# Shaping a nanobody against the strands of IalB

A leucine sits on one strand of IalB, an invasion protein from Alphaproteobacteria, and all three CDR loops of the starting nanobody converged on it. Around it lie valines, a tyrosine and several acidic side chains. All structures here were computed, and each shift in binding is a model's prediction for that variant's interface, not a measurement.

Target: MSVLKSVALSAVGAIFLASSAGADTFEKYGEVEGWKVFADNEKQSCLIEAVDAAENVVQMGLTSDKSAAYVGVFTKAKTDIKSGDKEAVVIDIDGDLYVGEATGMRGNITKGYSGGYVLSDDPKFVEDVAKKYIMTVFPEKEYAFSVNLAGTYKAIEMVKKCNAELNG

Starting nanobody: QVQLVESGGGLVQAGGSLRLSCAASGSISNVKAMGWYRQAPGKQRELVAAINSSGTTFYADSVKGRFTISRDNAKNTVYLQMNSLKPGDTAVYYCNLLRKSGSKYEEYWGQGTQVTVSS

The two are predicted to dock like this:
Amino acid sequence: MSVLKSVALSAVGAIFLASSAGADTFEKYGEVEGWKVFADNEKQSCLIEAVDAAENVVQMGLTSDKSAAYVGVFTKAKTDIKSGDKEAVVIDIDGDLYVGEATGMRGNITKGYSGGYVLSDDPKFVEDVAKKYIMTVFPEKEYAFSVNLAGTYKAIEMVKKCNAELNG
Amino acid sequence: QVQLVESGGGLVQAGGSLRLSCAASGSISNVKAMGWYRQAPGKQRELVAAINSSGTTFYADSVKGRFTISRDNAKNTVYLQMNSLKPGDTAVYYCNLLRKSGSKYEEYWGQGTQVTVSS
Repeated sequence: MSVLKSVALSAVGAIFLASSAGADTFEKYGEVEGWKVFADNEKQSCLIEAVDAAENVVQMGLTSDKSAAYVGVFTKAKTDIKSGDKEAVVIDIDGDLYVGEATGMRGNITKGYSGGYVLSDDPKFVEDVAKKYIMTVFPEKEYAFSVNLAGTYKAIEMVKKCNAELNG
Repeated sequence: QVQLVESGGGLVQAGGSLRLSCAASGSISNVKAMGWYRQAPGKQRELVAAINSSGTTFYADSVKGRFTISRDNAKNTVYLQMNSLKPGDTAVYYCNLLRKSGSKYEEYWGQGTQVTVSS
């Protein structure tokens, strides 16, 4: 469980370069309803990504064994997250709050992003990510941003197909 | 305003157990999540465990399988059952509460309770 979460976090952390700098490290697998699907051939995992006009990034995926889901949330806005902090990252999905860990500005953050991951194997978390409408990231902070979740169900299904092709 | 009062800290030998409690009072409508953080001297504060209004939980990897967070909604109280305690669990433990007031989220902290695990 924890080893798989660590692997998934590492894979997701690299994707920002692919979305903005040209995708030589990651291969675009497809796109559905505003969500881009990428294959990370080094990590043998697939993810979905959306980037808003303010360059905030949301990434979502399943671990390669499908035992857990993750949501990565990142902003270039000035935050109070300091290097080495293990502060909470909070997301609100239509009134349900989920908590994960900030990655700080060290190591896991490229090109000035701050953020972190929420990982869970709770079926409610997976259902909310796929079927609810609005996610608010950092809802308790002045740098909060909103994400329209429309299309995530279909994008997650494409990620599952993508993962099966990489593993099989 | 929300007030958070932690209790249950103390000195315990390695391998022992403690149960922390955090009671919320005041303007406690629309609580969305409660949780526990800890901070050892000279170290960063770290998230330990959290529970949302639907009962979904989070645990830091360092405590999974040893700590259990739970909530009594009737008492607006969150608990942290800490088993198999290690000297590395020594820290001040802080209760945290997130609520929604109108369109804004508010975060509240307790004063902390000391947990000391002797070898």

Numbering runs sequentially along each chain, with no antibody scheme. Every change was made in the binder and compared with the reference, meaning the best design up to that point.

## CDR2 and the neighbouring loops

Trial 1 made Ser53→Leu/Leu98→Pro. Ser53 had only grazed the target's Asp96, while Leu98, in CDR3, rested against target Val90, Leu97 and Glu140. The variant was predicted to bind far worse and could not be placed reliably. Proline may have distorted the backbone and removed a hydrophobic contact, though the two changes were not separated.

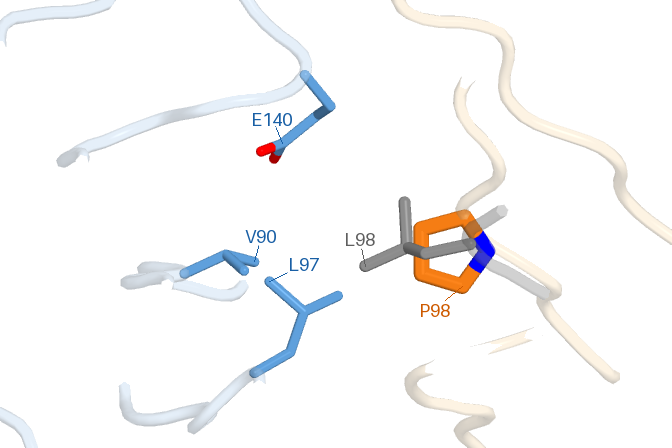
Leu98→Pro overlaid on the earlier pose near Val90, Leu97 and Glu140, with the old side chain gray, the new one orange and target residues blue. Dashes in these pictures mark polar contacts in a single prediction; only those that persist from model to model count as bonds in the text.

Trial 2 tried Ser54→Tyr, where the serine hydrogen-bonded to target Asp96 and touched Lys124. Predicted binding was about the same, so the reference stayed. Tyrosine kept both interactions and leaned on Asp96 as well, apparently adding little in this setting.

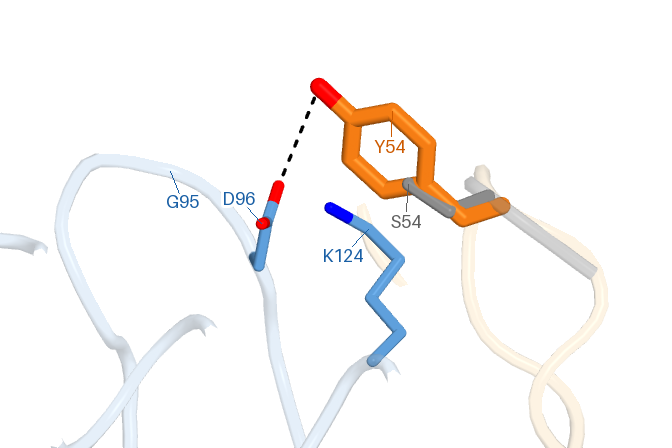
Ser54→Tyr beside target Gly95, Asp96 and Lys124.

Trial 3 combined Ala50→Pro/Phe58→Leu. Ala50 touched the target's Val99, and Phe58 lay along Val99, Gly100 and Glu101. The pair was predicted to bind worse, with no dependable pose. Either a proline in the binder's strand or the loss of the flat ring could have been responsible.

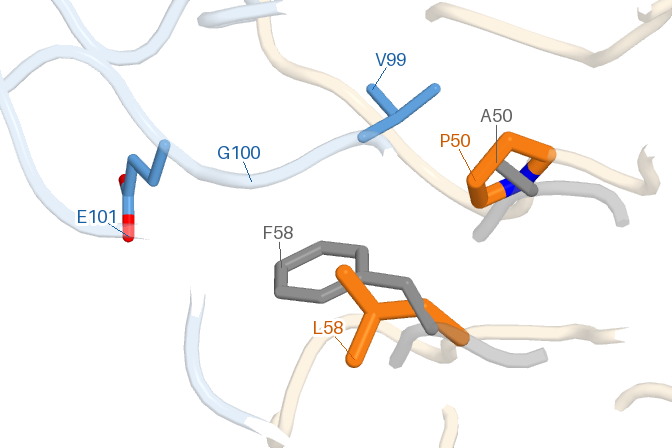
Ala50→Pro/Phe58→Leu with target Val99, Gly100 and Glu101.

Trial 4 made Ile28→Thr at a CDR1 position with no lasting target contact. The prediction was essentially unchanged, and isoleucine stayed. Threonine made no consistent contact either, which probably explains the indifference.

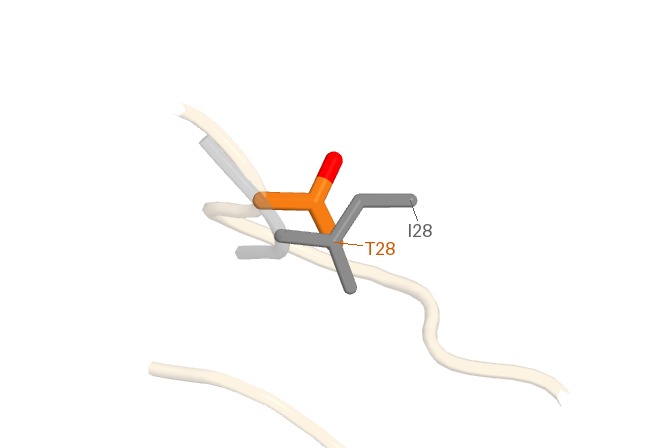
Ile28→Thr, with no target residue near enough to draw.

Trial 5 paired Ser54→Thr/Glu107→Asp. Ser54 had its bond to target Asp96 and its contact with Lys124, while Glu107 sat near the like-charged Glu140 of the target. This variant was predicted to bind worse, and its position on the target was uncertain. Both changes look conservative, and the contacts do not explain the loss.

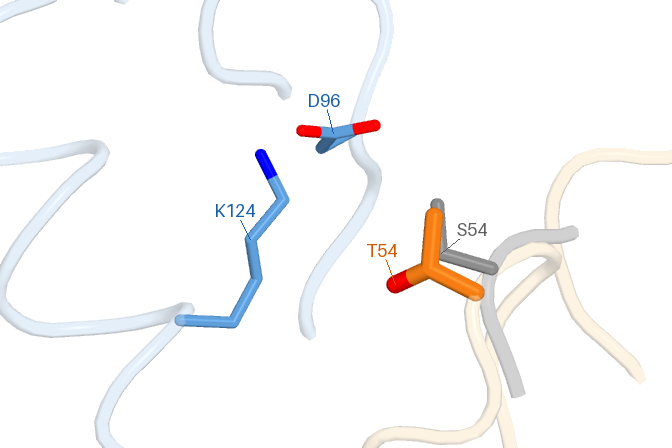
Ser54→Thr near target Asp96 and Lys124.

Trial 6 tested Phe58→Leu alone, replacing the ring that covered target Val99 through Glu101. It was predicted to bind far worse, and no trustworthy pose emerged. Glycine leaves backbone exposed, which a flat ring can probably cover better than a branched leucine. Why the loss was milder alongside Ala50→Pro is unclear.

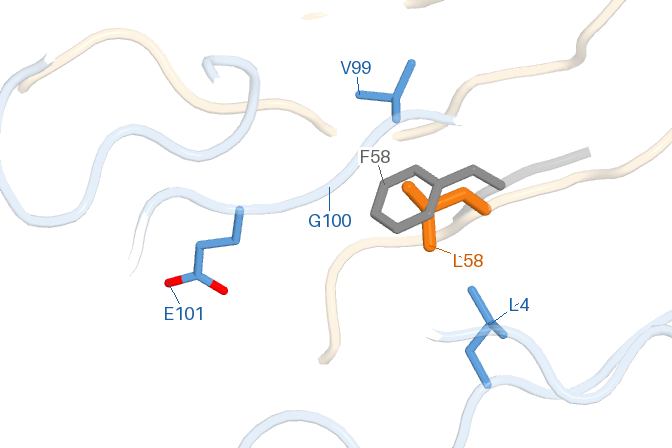
Phe58→Leu with target Val99, Gly100, Glu101 and Leu4.

Trial 7 made Thr56→Trp. The threonine touched the target's Tyr98 and Asp122 and hydrogen-bonded to the latter. Predicted to bind better, this variant became the reference. Tryptophan kept both neighbours, reached target Val99, Val118 and Ser120, and hydrogen-bonded to Ser120 instead. The indole likely helped by spanning two strands while still offering a polar group.

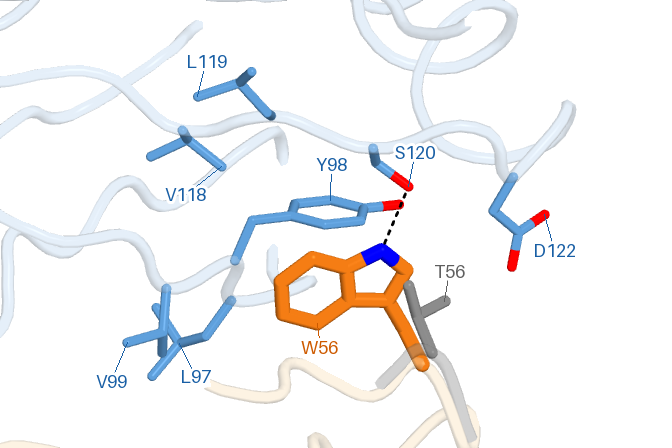
Thr56→Trp among target Tyr98, Val99, Val118, Ser120 and Asp122.

## CDR3 over the target's Leu97

Trial 8 introduced Leu98→Tyr/Tyr105→Trp. Leu98 contacted target Val90, Leu97 and Glu140; Tyr105 lay against Asp92, Leu97, Pro139 and Glu140 and hydrogen-bonded to Asp92. The pair was predicted to bind better and was carried forward. Both new rings kept the old neighbours, although the Asp92 bond disappeared. Elsewhere, binder Leu47 reached target Val99, and binder Glu107 came near Glu140 again. Larger side chains may have filled the patch more completely, but this trial could not credit either one.

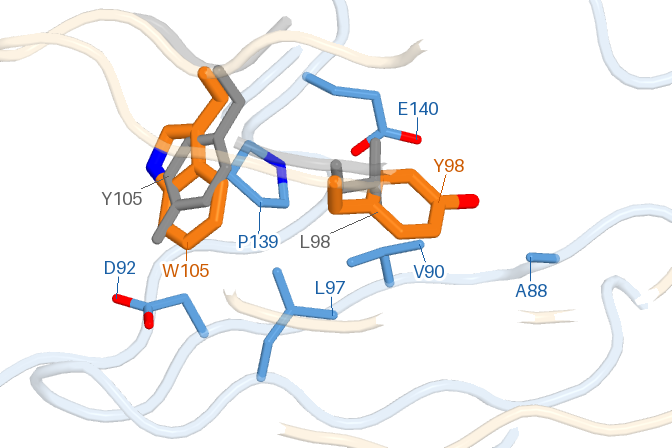
Leu98→Tyr/Tyr105→Trp facing target Val90, Asp92, Leu97, Pro139 and Glu140.

Trial 9 made Trp105→His, changing the ring that covered target Asp92, Leu97, Pro139 and Glu140. The result was predicted to bind far worse. Histidine recovered a hydrogen bond to Asp92 and still touched Pro139 and Glu140, but lost Leu97. Covering that leucine thus seemed to matter more than the polar bond.

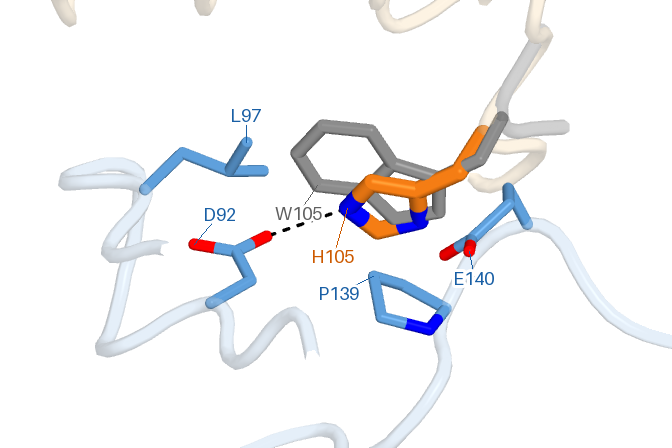
Trp105→His with target Asp92, Leu97, Pro139 and Glu140.

Trial 10 tried Tyr98→Val in the binder, where the tyrosine met target Val90, Leu97 and Glu140. This too was predicted to bind far worse, without a reliable placement. Valine is hydrophobic, but may be too short to reach a patch that both leucine and tyrosine had contacted.

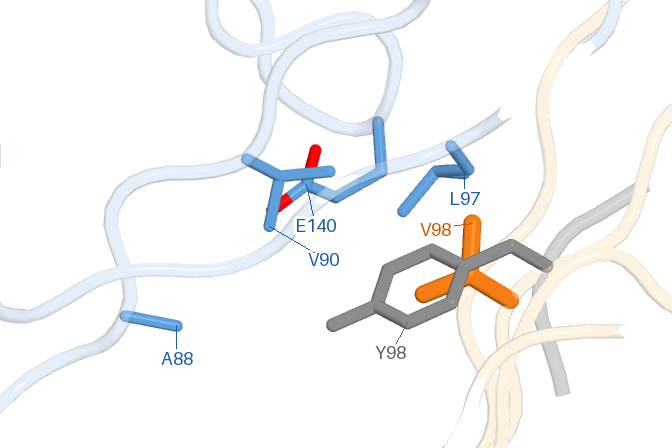
Binder Tyr98→Val near target Ala88, Val90, Leu97 and Glu140.

## Between the target's Asp96 and Lys124

Trial 11 made Ser54→Asp, replacing a hydrogen-bond partner of target Asp96. The variant was predicted to bind worse. Aspartate formed a salt bridge with target Lys124, but also put its negative charge next to Asp96. That repulsion and the lost hydrogen bond plausibly outweighed the new ion pair.

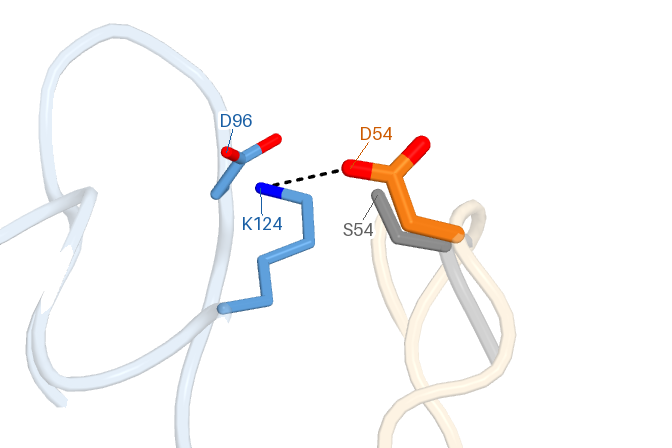
Ser54→Asp between target Asp96 and Lys124.

Trial 12 returned to Ser54→Tyr, with the serine still bonded to target Asp96. This time the variant was predicted to bind better, and it became the reference. The ring lay against the target's Asp96, Tyr98 and Lys124 and hydrogen-bonded to Tyr98, a partner it had lacked in trial 2. The changes accumulated since then, perhaps the nearby Trp56, may have let it settle differently.

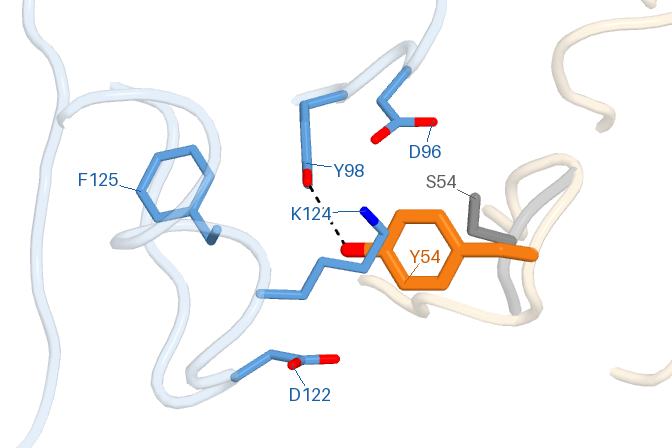
Ser54→Tyr with target Asp96, Tyr98, Asp122, Lys124 and Phe125.

Trial 13 combined Tyr54→Arg/Tyr98→Thr. Binder Tyr54 held the contacts just described, and binder Tyr98 touched target Val90, Leu97 and Glu140. The combination was predicted to bind far worse, and its pose was unresolved. Threonine is about as short as the valine tried earlier, and arginine might have been repelled by target Lys124, so either could have contributed.

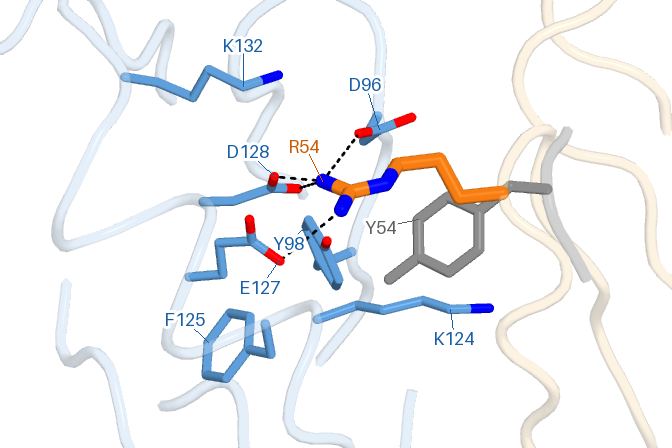
Tyr54→Arg near target Asp96, Tyr98, Lys124 and Asp128.

## The loops along the central strand

Trial 14 made Trp105→Tyr, restoring the original residue over target Asp92, Leu97, Pro139 and Glu140. Predicted binding was about level, so tryptophan stayed. Tyrosine kept all those contacts and bonded to Asp92, while binder Lys32 regained a hydrogen bond to the backbone of target Gly95. Either large aromatic seemed adequate, which suggests that position 98 supplied the gain in trial 8, although the background had since changed.

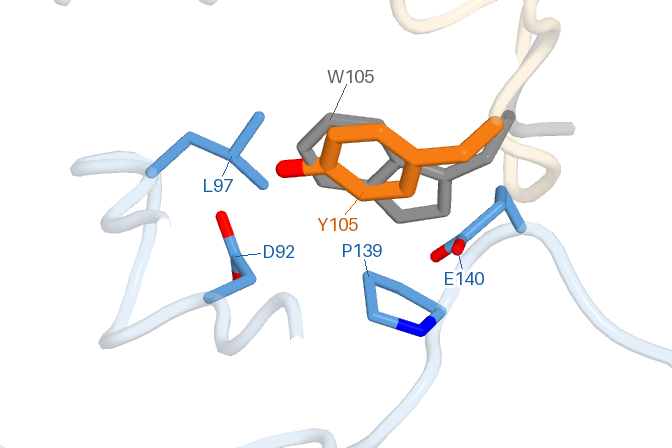
Trp105→Tyr near target Asp92, Leu97, Pro139 and Glu140, with the earlier binder overlaid on the new pose.

Trial 15 paired Lys32→His/Phe58→Leu. In this reference, Lys32 touched the target's Leu97 and Phe58 touched Glu101. The variant was predicted to bind far worse and had no credible pose. Since Phe58→Leu had been costly by itself, little could be inferred about the histidine.

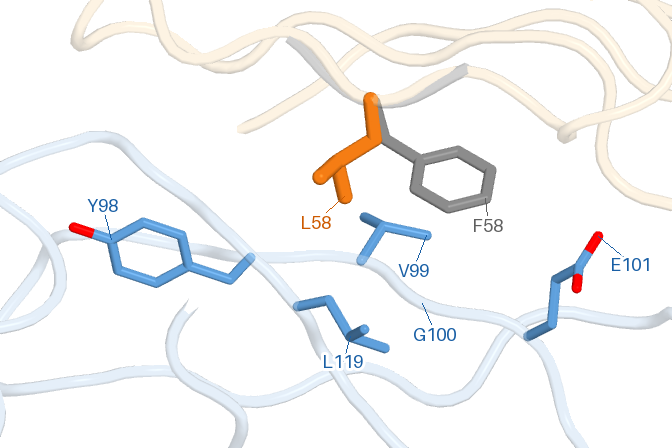
Phe58→Leu overlaid on the earlier pose, near target Tyr98, Val99, Gly100 and Glu101.

Trial 16 altered the same neighbours of target Leu97 and Glu101 with Lys32→Tyr/Phe58→Ser. Again the design was predicted to bind far worse, and its placement was doubtful. Losing the ring at 58 was the likelier cause, but position 32 was never changed alone.

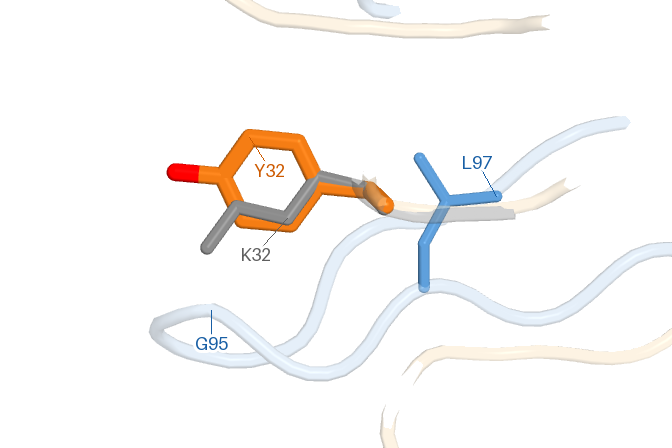
Lys32→Tyr overlaid on the earlier pose, beside target Gly95 and Leu97.

Trial 17 made Ala33→Leu/Tyr98→Ile. Ala33 only brushed the target's Leu97, while binder Tyr98 met Val90, Leu97 and Glu140. The pair was predicted to bind better and became the reference. Leu33 reached both Val90 and Leu97, and Ile98 kept the tyrosine's partners. Target Val99 regained binder Phe58 and lost Ala50, while binder Trp105 slipped off Glu140. The two aliphatic side chains may have shared the hydrophobic patch well, with Leu33 filling space the smaller residue at 98 left, but neither was tested alone.

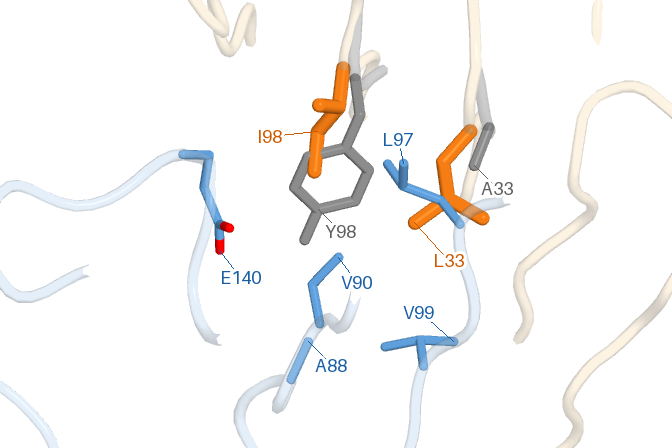
Ala33→Leu/Tyr98→Ile around target Ala88, Val90, Leu97, Val99 and Glu140.

Trial 18 tried Ser53→His, where the serine scarcely met target Asp96. Binding was predicted to be much the same, and serine was retained. Histidine rested on Asp96 and hydrogen-bonded to it, but binder Trp56 lost target Val118, possibly cancelling the benefit.

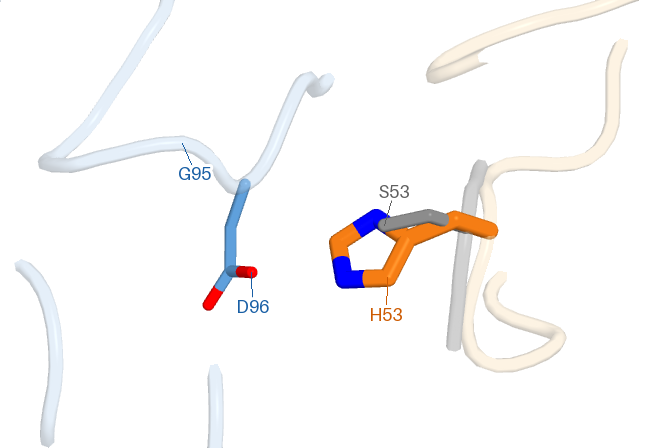
Ser53→His beside target Gly95 and Asp96.

## The whole interface

The best design came from trial 17 and carried Ala33→Leu/Ser54→Tyr/Thr56→Trp/Leu98→Ile/Tyr105→Trp. It was predicted to bind far better than the start, with a confidently modelled interface.

Final nanobody: QVQLVESGGGLVQAGGSLRLSCAASGSISNVKLMGWYRQAPGKQRELVAAINSYGWTFYADSVKGRFTISRDNAKNTVYLQMNSLKPGDTAVYYCNLIRKSGSKWEEYWGQGTQVTVSS

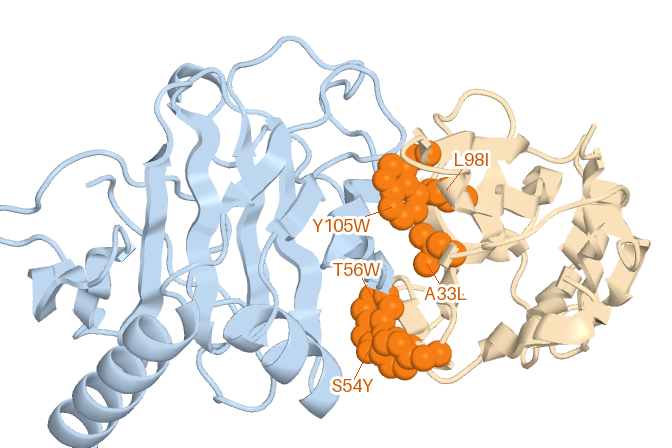
The final complex, with the target pale blue, the binder pale orange and side chains that differ from the start as orange spheres.

The predictions favored hydrophobic cover over the target's Val90 and Leu97, supplied by binder Leu33 and Ile98 together, with tryptophan or tyrosine at 105 also reaching Leu97. In CDR2 they favored aromatics: Phe58 along target Val99 to Glu101, Trp56 reaching across to Val118 and Ser120, and, once the other changes were present, Tyr54 against the target's Tyr98.

Unchanged binder residues completed the modelled interface. Asn52 bonded to the backbone of target Leu97, Leu47 made a backbone hydrogen bond with Lys86, and Arg45 and Glu107 formed salt bridges with target Glu87 and Lys141, respectively.

The predictions argued against removing the ring at binder position 58, shortening 98 to valine, placing histidine at 105, or putting an acid at 54 beside the target's Asp96. Overall, they favored side chains large enough to cover the target's strands, and an added hydrogen bond or salt bridge did not make up for lost cover or a clash of charges.